# Substitutions in a nanobody against a coiled coil domain-containing protein

The target is a coiled coil domain-containing protein from a Deltaproteobacteria bacterium.

Target sequence: MLRKAYLKKLESRLEDWVDEISRIRGEAEKAKADMKITYREQLEVLRSRQERALERIRELRDAGAGNWGKFKSSAEGAVEDLKKAVEDAIAKLRKSA

Starting nanobody, numbered sequentially along the chain: QVQLVQSGGGLVQAGGSLRLSCAASVRNVFIFKMGWYRQAPGKQRELVADISIVGSTNYADSGKGRFTISRDNAKNTVYLQMNRLKPEDTAVYYCHAGWGYKSSGEAWGQGTQVTVSS

A model of the two together, with the target as the first chain:
């Protein structure tokens, strides 16, 4: 797989999780008062992980051929960490409901 | 949701330059991709350039080498610098924002006229 095509694929994976965060944010607007703090706490975690994933993908975009593998592994890890954070947030919000 | 407000069009002589701006006002949405399309009279709307949240750019052949897209994520604003303009660049230019899988969510700006006289 060409490096540019791989980068686009990784960006697409990131977008899927960012879309899920947007859905959670919409839920937070409709949430009952006793749940709003829980949503805010989870959304702050997700925002942080999203920013990390964006930065690692940006670094991969800018990486040269000699460093590609290192930056690829780092970006993949950050997107996987974001995925897990979203899944954990959904589980916590479900338990609290 | 997403509201896009454009500025920066107008009339310019061939060989001249223009810079288009488009600011997004967003609620509960992360805009992954922003870009510019154009539509000349009697023609279909076509992509000019787009840019992802991480800065990956894509340019249509018609403006490649003359147009530069850039993005300020803090301001949710996208810019199109158009240099060495030709009469063929005359069109209404539309800002576009996309999010979700395969851009399932999208918004369009109001359009701005760019007229390049010979």
């Amino acid at each position: 797989m060409l490096r540019k095509a791989y980068l686009k694929k990784l960006e697409s994976r990131l977008e899927d999780w960012v879309d899920e965060i947007s859905r959670i944010r919409g839920e937070a607007e409709k949430a009952k008062a006793d749940m709003k703090i829980t949503y805010r706490e989870q959304l702050e975690v997700l925002r942080s992980r999203q920013e990390r994933a964006l930065e690692r993908i940006r670094e991969l975009r800018d990486a040269g051929a000699g460093n590609w593998g290192k930056f690829k592994s780092s970006a993949e890890g950050a997107v996987e960490d974001l995925k897990k954070a979203v899944e954990d947030a959904i589980a916590k919000l479900r338990k609290s409901a | 949701q997403v509201q896009l407000v454009q500025s920066g069009g107008g009339l310019v002589q061939a060989g001249g330059s223009l810079r288009l701006s488009c600011a997004a006002s967003v609620r509960n949405v992360f805009i992954f991709k922003m870009g510019w399309y154009r539509q000349a009279p009697g023609k279909q709307r076509e992509l000019v350039a787009d840019i992802s949240i991480v800065g990956s750019t894509n340019y249509a052949d018609s403006g490649k080498g003359r147009f530069t897209i850039s993005r300020d994520n803090a301001k949710n604003t996208v810019y199109l610098q158009m240099n060495r303009l030709k009469p063929e660049d005359t069109a209404v230019y539309y800002c576009h924002a996309g999010w979700g899988y395969k851009s399932s969510g999208e918004a369009w700006g109001q359009g701005t006229q760019v007229t390049v006289s010979s």

All structures and binding outcomes here are computed rather than measured.

## Trial 1: histidine at 32, leucine at 53

With histidine in place of Phe32 in CDR1 and leucine in place of Ile53 in CDR2, the nanobody is predicted to bind better. Phe32 lies against the target's Glu11, Leu14 and Glu15; histidine keeps the Glu15 contact and hydrogen-bonds to target Asp19. Leucine, like isoleucine, rests on target Leu54. The binder's Asn28 loses its packing against target Arg25 and Glu29, and its Ser56 loses a hydrogen bond to Glu11. A polar ring plausibly suits this acidic patch, but neither substitution can be credited alone. Both are carried forward.

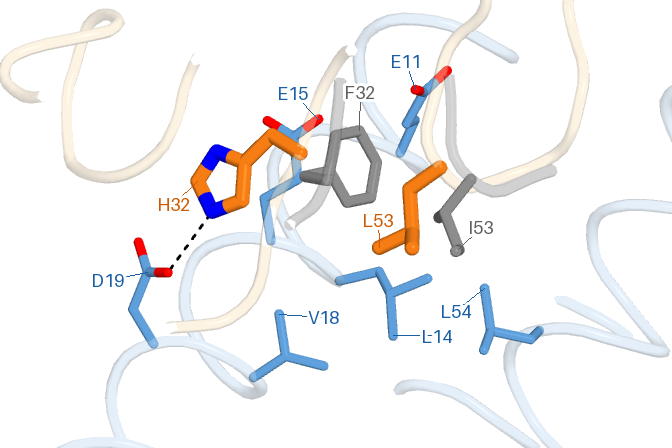
Histidine in place of Phe32 and leucine in place of Ile53, with old side chains gray, new ones orange, and target residues including Glu15, Asp19 and Leu54 blue. The close-ups each come from a single predicted structure, whose polar contacts are dashed; the text counts only contacts that most of the models share.

## Trial 2: isoleucine at 53, tryptophan at 54

Isoleucine in place of Leu53, together with tryptophan in place of Val54, makes predicted binding far worse. In the running best, Val54 sits against the target's Glu11 and Ile57, with its backbone hydrogen-bonded to Arg61. The variant cannot be placed reliably on the target. Tryptophan may be too bulky here, although the substitutions are not separated. Neither is kept.

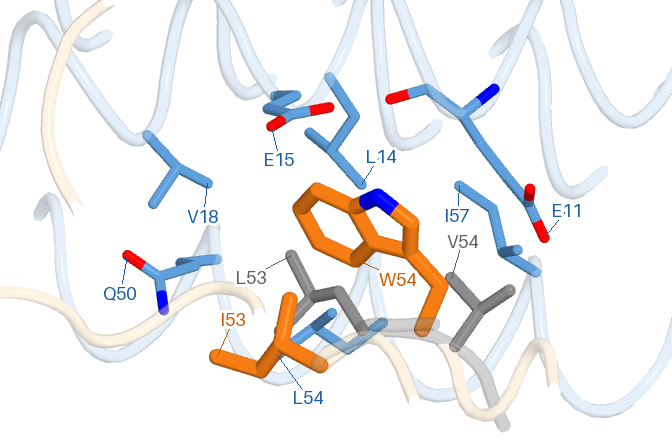
Tryptophan in place of Val54 and isoleucine in place of Leu53, near target Glu11, Leu54 and Ile57.

## Trial 3: isoleucine at 28

A variant with isoleucine in place of Asn28 is predicted to bind far worse. This CDR1 asparagine hydrogen-bonds to target Glu29, which a hydrocarbon side chain cannot do. That loss may matter in this design, but no dependable complex emerges to support the inference. Asn28 stays.

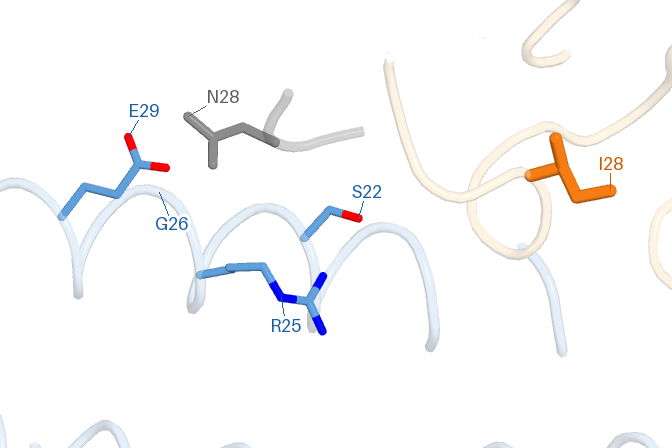
Isoleucine in place of Asn28, overlaid on the earlier pose beside target Ser22, Arg25, Gly26 and Glu29.

## Trial 4: lysine at 32

Lysine in place of His32 gives a nanobody predicted to bind worse. Histidine contacts the target's Glu15 and hydrogen-bonds to Asp19, whereas the variant's position on the target is uncertain. Although a positive charge might seem suited to these acids, the compact ring may fit better than a long, flexible chain. His32 is retained.

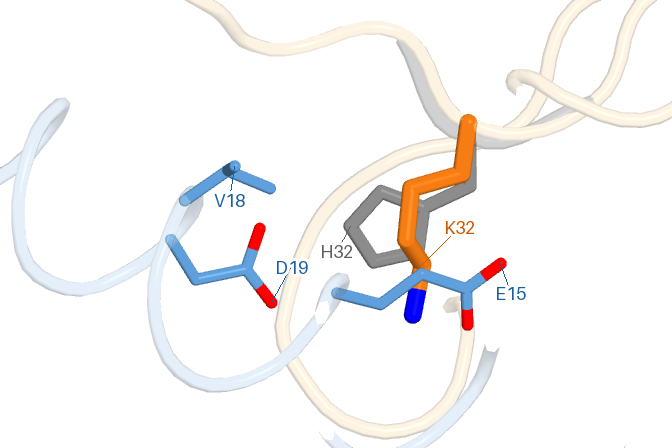
Lysine in place of His32, superimposed on the earlier pose with target Glu15, Val18 and Asp19.

## Trial 5: methionine at 100

Predicted binding is far worse with methionine in place of Gly100. This CDR3 glycine only grazes target Asp19, and the variant has no well-defined binding mode. The loop may need glycine's small size or backbone freedom, so a light contact need not mean spare room. The substitution is dropped.

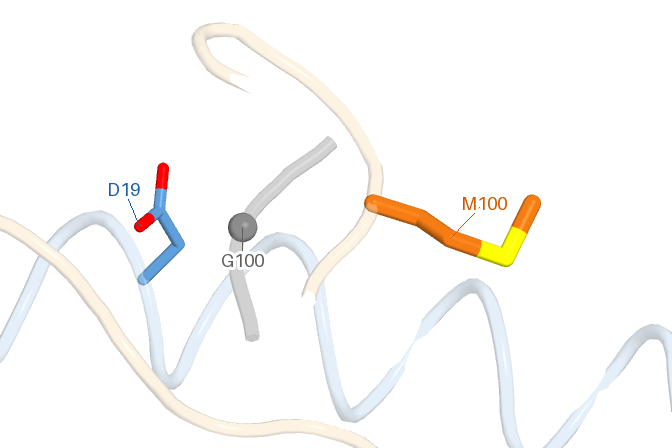
Methionine in place of Gly100, beside target Asp19.

## Trial 6: threonine at 30

With threonine in place of Phe30 in CDR1, the design is predicted to bind better. Phenylalanine touches the target's Val18 and Gln50 and makes a backbone hydrogen bond to Ser22. Threonine gives up Gln50, keeps the rest and adds a side-chain hydrogen bond to Ser22. The binder's Ser56 also regains its bond to target Glu11. With a methyl and a hydroxyl group, threonine seems matched to a surface where valine adjoins serine. This becomes the running best.

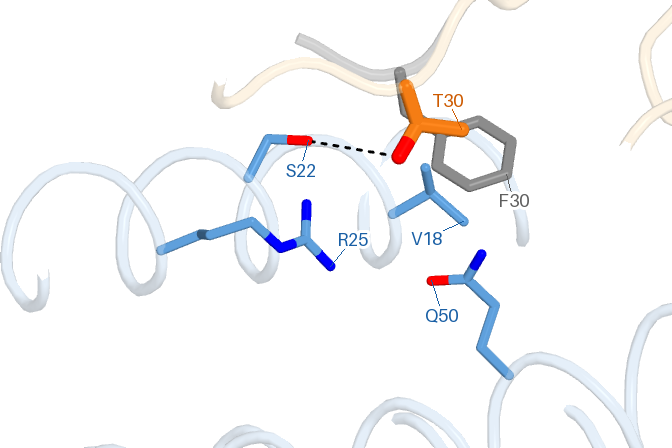
Threonine in place of Phe30, with target Val18, Ser22, Arg25 and Gln50.

## Trial 7: alanine at 54

Alanine in place of Val54 yields a design predicted to bind better. Both residues meet the target's Glu11 and Ile57 and bond to Arg61 through the backbone, so the contacts do not explain the gain. Perhaps a smaller side chain lets CDR2 settle more comfortably against the helices. Ala54 is carried forward.

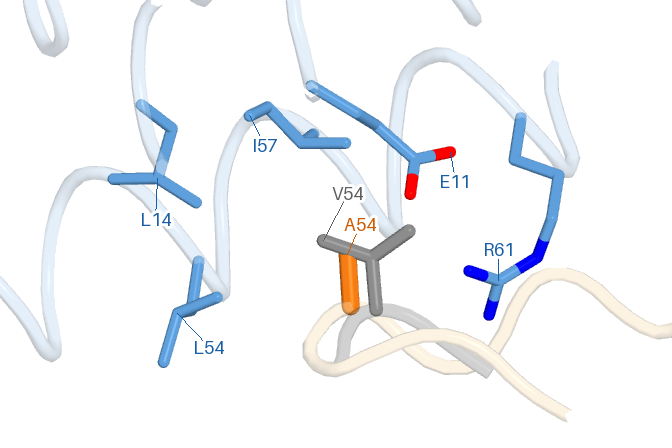
Alanine in place of Val54, near target Glu11, Ile57 and Arg61.

## Trial 8: arginine at 56

The nanobody is predicted to bind far worse with arginine in place of Ser56. This CDR2 serine hydrogen-bonds to target Glu11. Arginine could in principle pair with that acid, but no reliable complex results. Its length, or repulsion from nearby target Arg61, may be responsible. Ser56 remains.

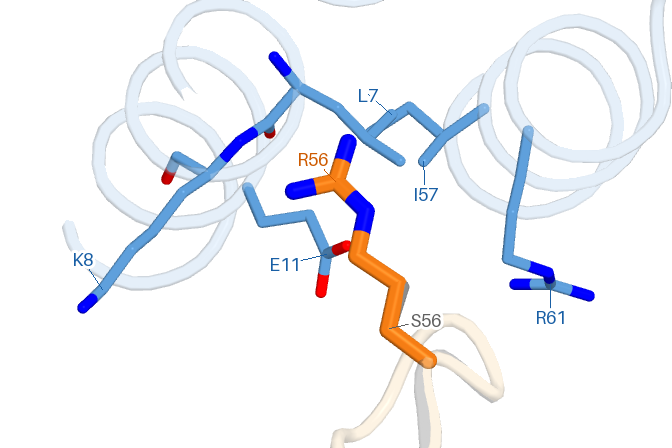
Arginine in place of Ser56, overlaid on the earlier pose near target Lys8, Glu11 and Arg61.

## Trial 9: serine at 98

Serine in place of Gly98 leads to better predicted binding. Neither residue makes a persistent contact with the target, leaving the result unexplained at the interface. Serine is less flexible than glycine and might steady CDR3, although this is conjecture. The running best now includes Ser98.

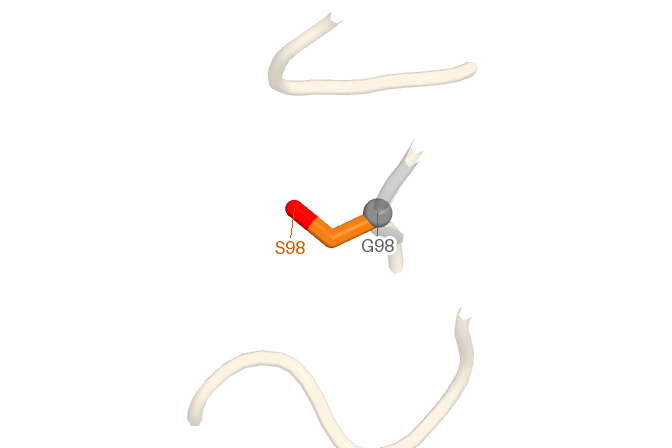
Serine in place of Gly98, with no target residue near enough to be drawn.

## Trial 10: phenylalanine at 28, lysine at 32, valine at 54

Combining phenylalanine in place of Asn28, lysine in place of His32 and valine in place of Ala54 gives a variant predicted to bind far worse. Where Asn28 only skims the target, phenylalanine leans on target Arg25 and makes a backbone hydrogen bond to it. Lysine exchanges histidine's contacts for a salt bridge with target Asp19. Valine keeps the target's Glu11 and Arg61 but trades Ile57 for Leu14 and Glu15.

The nanobody also shifts. Its Tyr101 comes to rest on Asp19, while its Thr30 and Ser52 lose their hydrogen bonds to target Ser22 and Glu11, respectively. The new contacts apparently do not compensate for those disrupted. No single substitution can be blamed, and none is kept.

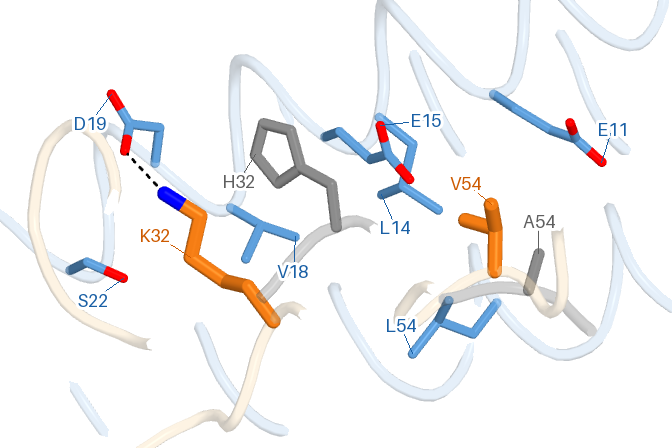
Valine in place of Ala54 and lysine in place of His32, with target Glu11, Leu14, Glu15 and Asp19.

## Trial 11: isoleucine at 28, valine at 101, glycine at 103

With isoleucine in place of Asn28, valine in place of Tyr101 and glycine in place of Ser103, the nanobody is predicted to bind better. Asparagine's glancing contacts give way to packing along the target's Arg25, Gly26 and Glu29, with backbone hydrogen bonds to Ser22 and Arg25. In CDR3, position 101 still only brushes target Asp19, and position 103 still has no lasting contact. The binder's Thr30 loses its side-chain bond to Ser22.

Isoleucine may cover the helix surface left open by target Gly26, yet alone it is strongly unfavorable in trial 3. Its effect therefore seems to depend on the accompanying substitutions or on those adopted in between. All three are carried forward.

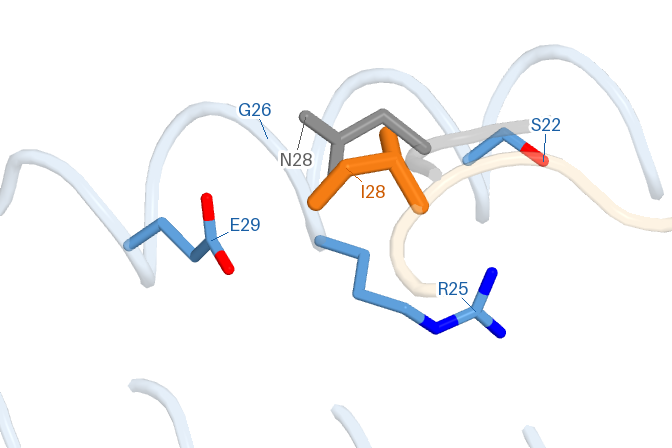
Isoleucine in place of Asn28, beside target Ser22, Arg25, Gly26 and Glu29.

## Trial 12: asparagine at 32

A design with asparagine in place of His32 is predicted to bind worse. Asparagine preserves the contact with target Glu15 and the hydrogen bond to Asp19. The binder's Gly100 and Val101 gain backbone bonds to Asp19, while its Ile28 loses the backbone bond to target Ser22. This exchange does not clearly explain the decline, though histidine's ring may fill the site better. His32 stays.

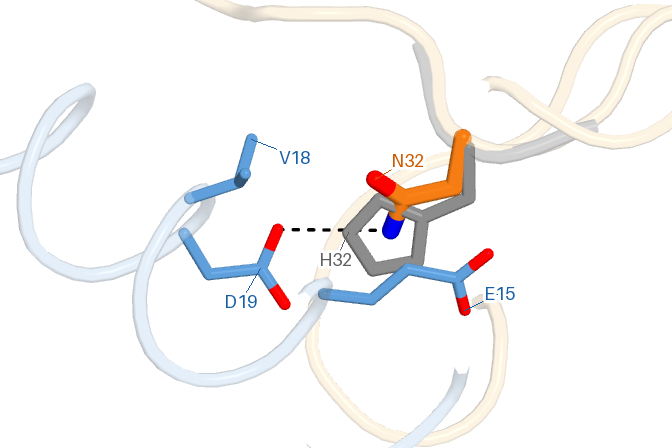
Asparagine in place of His32, with target Glu15, Val18 and Asp19.

## Trial 13: isoleucine at 30 and 53

Predicted binding is worse with isoleucine in place of both Thr30 and Leu53. Ile30 retains threonine's contacts with target Val18 and Ser22 and also reaches Ile21 and Arg25. Leu53 by now touches both Val18 and Leu54 of the target, whereas Ile53 touches only Leu54. Either the larger, nonpolar residue at 30 or the altered branching at 53 could be the cause. The running best is unchanged.

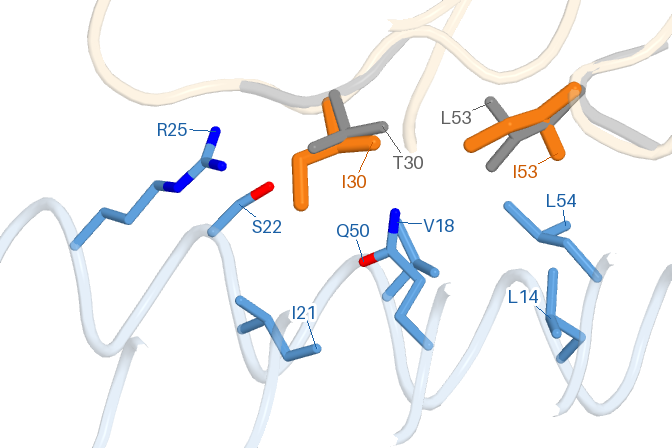
Isoleucine in place of Thr30 and Leu53, near target Val18, Ile21, Ser22, Arg25 and Leu54.

## Trial 14: valine at 28

With valine in place of Ile28, the nanobody is predicted to bind about as well. Valine still lies along the target's Arg25, Gly26 and Glu29 and keeps the backbone bond to Arg25, though not to Ser22. Neither that lost bond nor isoleucine's extra carbon appears essential. The running best keeps Ile28.

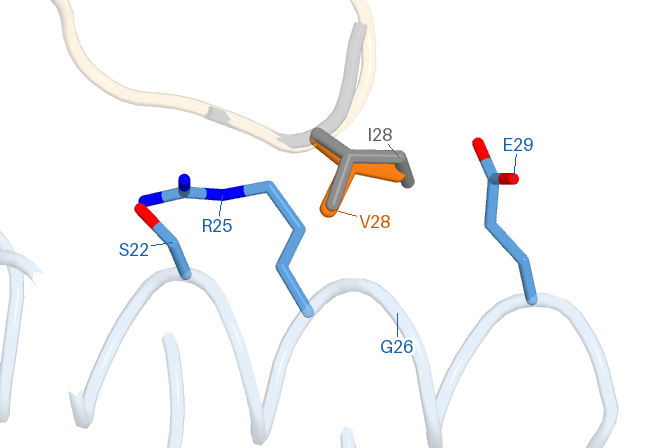
Valine in place of Ile28, with target Ser22, Arg25, Gly26 and Glu29.

## Trial 15: tryptophan at 54

Tryptophan in place of Ala54 produces a variant predicted to bind far worse. Alanine fits against target Glu11 and Ile57 with its backbone bonded to Arg61, while the variant finds no convincing placement. Unlike trial 2, this isolates tryptophan and suggests that the site cannot accommodate a large ring. Ala54 is retained.

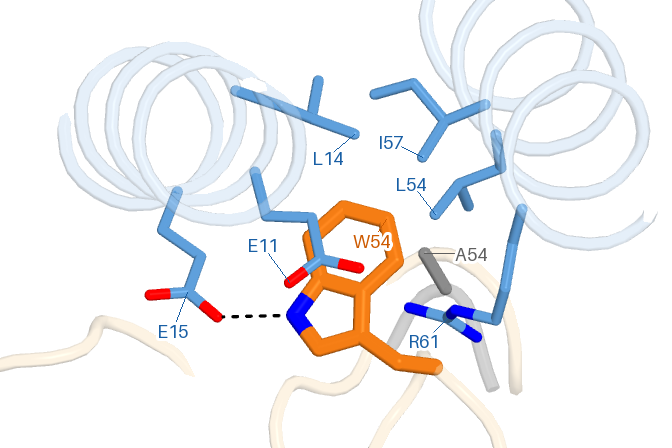
Tryptophan in place of Ala54, among target Glu11, Leu14, Ile57 and Arg61.

## Trial 16: alanine at 55

The design is predicted to bind far worse with alanine in place of Gly55. The glycine makes only marginal contact with target Arg61, yet adding a methyl group leaves the complex poorly defined. CDR2 may require a backbone turn that glycine adopts more easily than other residues. Gly55 stays.

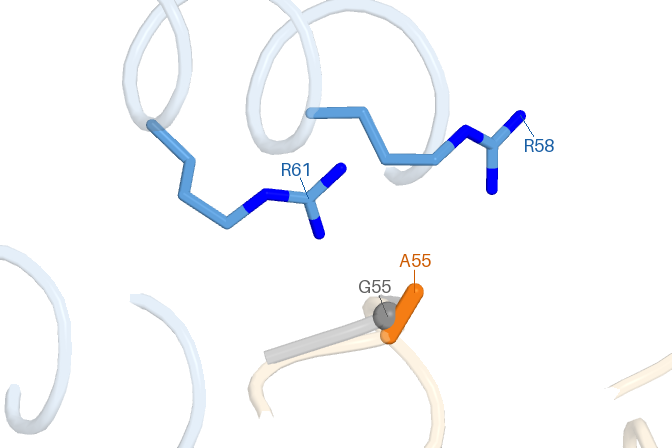
Alanine in place of Gly55, beside target Arg58 and Arg61.

## Trial 17: serine at 55, glutamate at 100

Serine in place of Gly55 and glutamate in place of Gly100 together make predicted binding far worse. The glycines lightly touch target Arg61 and Asp19, respectively, and the variant's contacts cannot be assigned. Glutamate might repel Asp19, but trials 5 and 16 suggest a broader need for glycine at each position. Both substitutions are discarded.

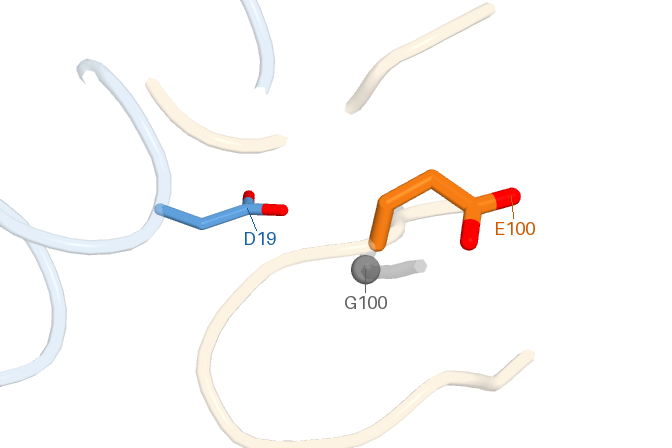
Glutamate in place of Gly100, superimposed on the earlier pose beside target Asp19.

## Trial 18: valine at 54

With valine in place of Ala54, the nanobody is predicted to bind worse. Contacts with target Glu11, Ile57 and Arg61 persist, and the binder's Gly55 even gains a backbone hydrogen bond to Arg61. The contacts thus offer no explanation, but the result mirrors trial 7 and supports a preference for the smaller residue. Alanine is kept.

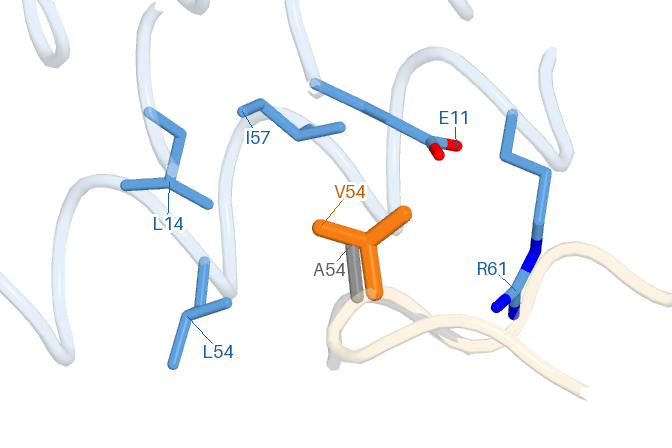
Valine in place of Ala54, near target Glu11, Ile57 and Arg61.

## Trial 19: aspartate at 56

Aspartate in place of Ser56 gives a design predicted to bind far worse. Serine hydrogen-bonds to target Glu11, whereas aspartate would bring a like charge toward it; no trustworthy structure is available to confirm this repulsion. Since arginine is also unfavorable, the position seems to need a small, neutral hydrogen-bond donor. Ser56 remains.

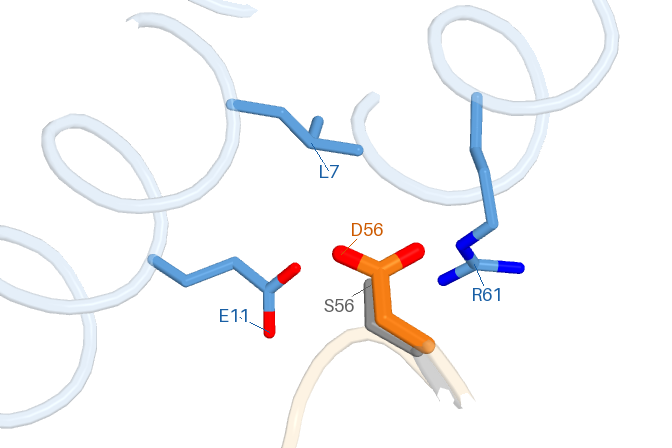
Aspartate in place of Ser56, overlaid on the earlier pose with target Leu7, Glu11 and Arg61.

## The final design

The overall best is the design from trial 11, which is predicted to bind far better than the starting nanobody and has a confidently modelled interface. Its new residues are Ile28, Thr30, His32, Leu53, Ala54, Ser98, Val101 and Gly103.

Final sequence: QVQLVQSGGGLVQAGGSLRLSCAASVRIVTIHKMGWYRQAPGKQRELVADISLAGSTNYADSGKGRFTISRDNAKNTVYLQMNRLKPEDTAVYYCHASWGVKGSGEAWGQGTQVTVSS

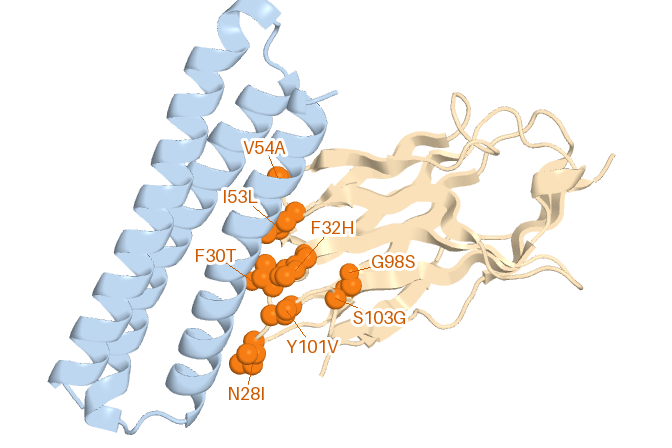
The whole final complex, with the target pale blue, the binder pale orange and side chains that differ from the start as orange spheres.

## What this target wants from a binder

The predictions favor an interface carried by CDR1 and CDR2 against the target's helices. In CDR1, Arg27 forms a salt bridge with target Glu29, although no trial varies it. In the final context, position 28 accepts isoleucine or valine over target Arg25, Gly26 and Glu29. Position 30 favors a small, polar threonine beside target Val18 and Ser22, and position 32 favors histidine over lysine or asparagine beside target Glu15 and Asp19.

In CDR2, the favored design sets hydrophobic Leu53 against target Val18 and Leu54, followed by small residues. Alanine is preferred at binder position 54, against target Glu11 and Ile57 with a backbone bond to Arg61, and glycine at 55. The binder's Ser52 and Ser56 supply hydroxyl groups to target Glu11. CDR3 makes little direct contact, yet the predictions favor serine at 98 and glycine at 100.

The predictions argue against bulk at binder position 54, arginine or aspartate at 56, and replacement of Gly55 or Gly100. They also caution against choosing a residue simply for an opposite charge or an added contact, since neither reliably improves predicted binding to this surface.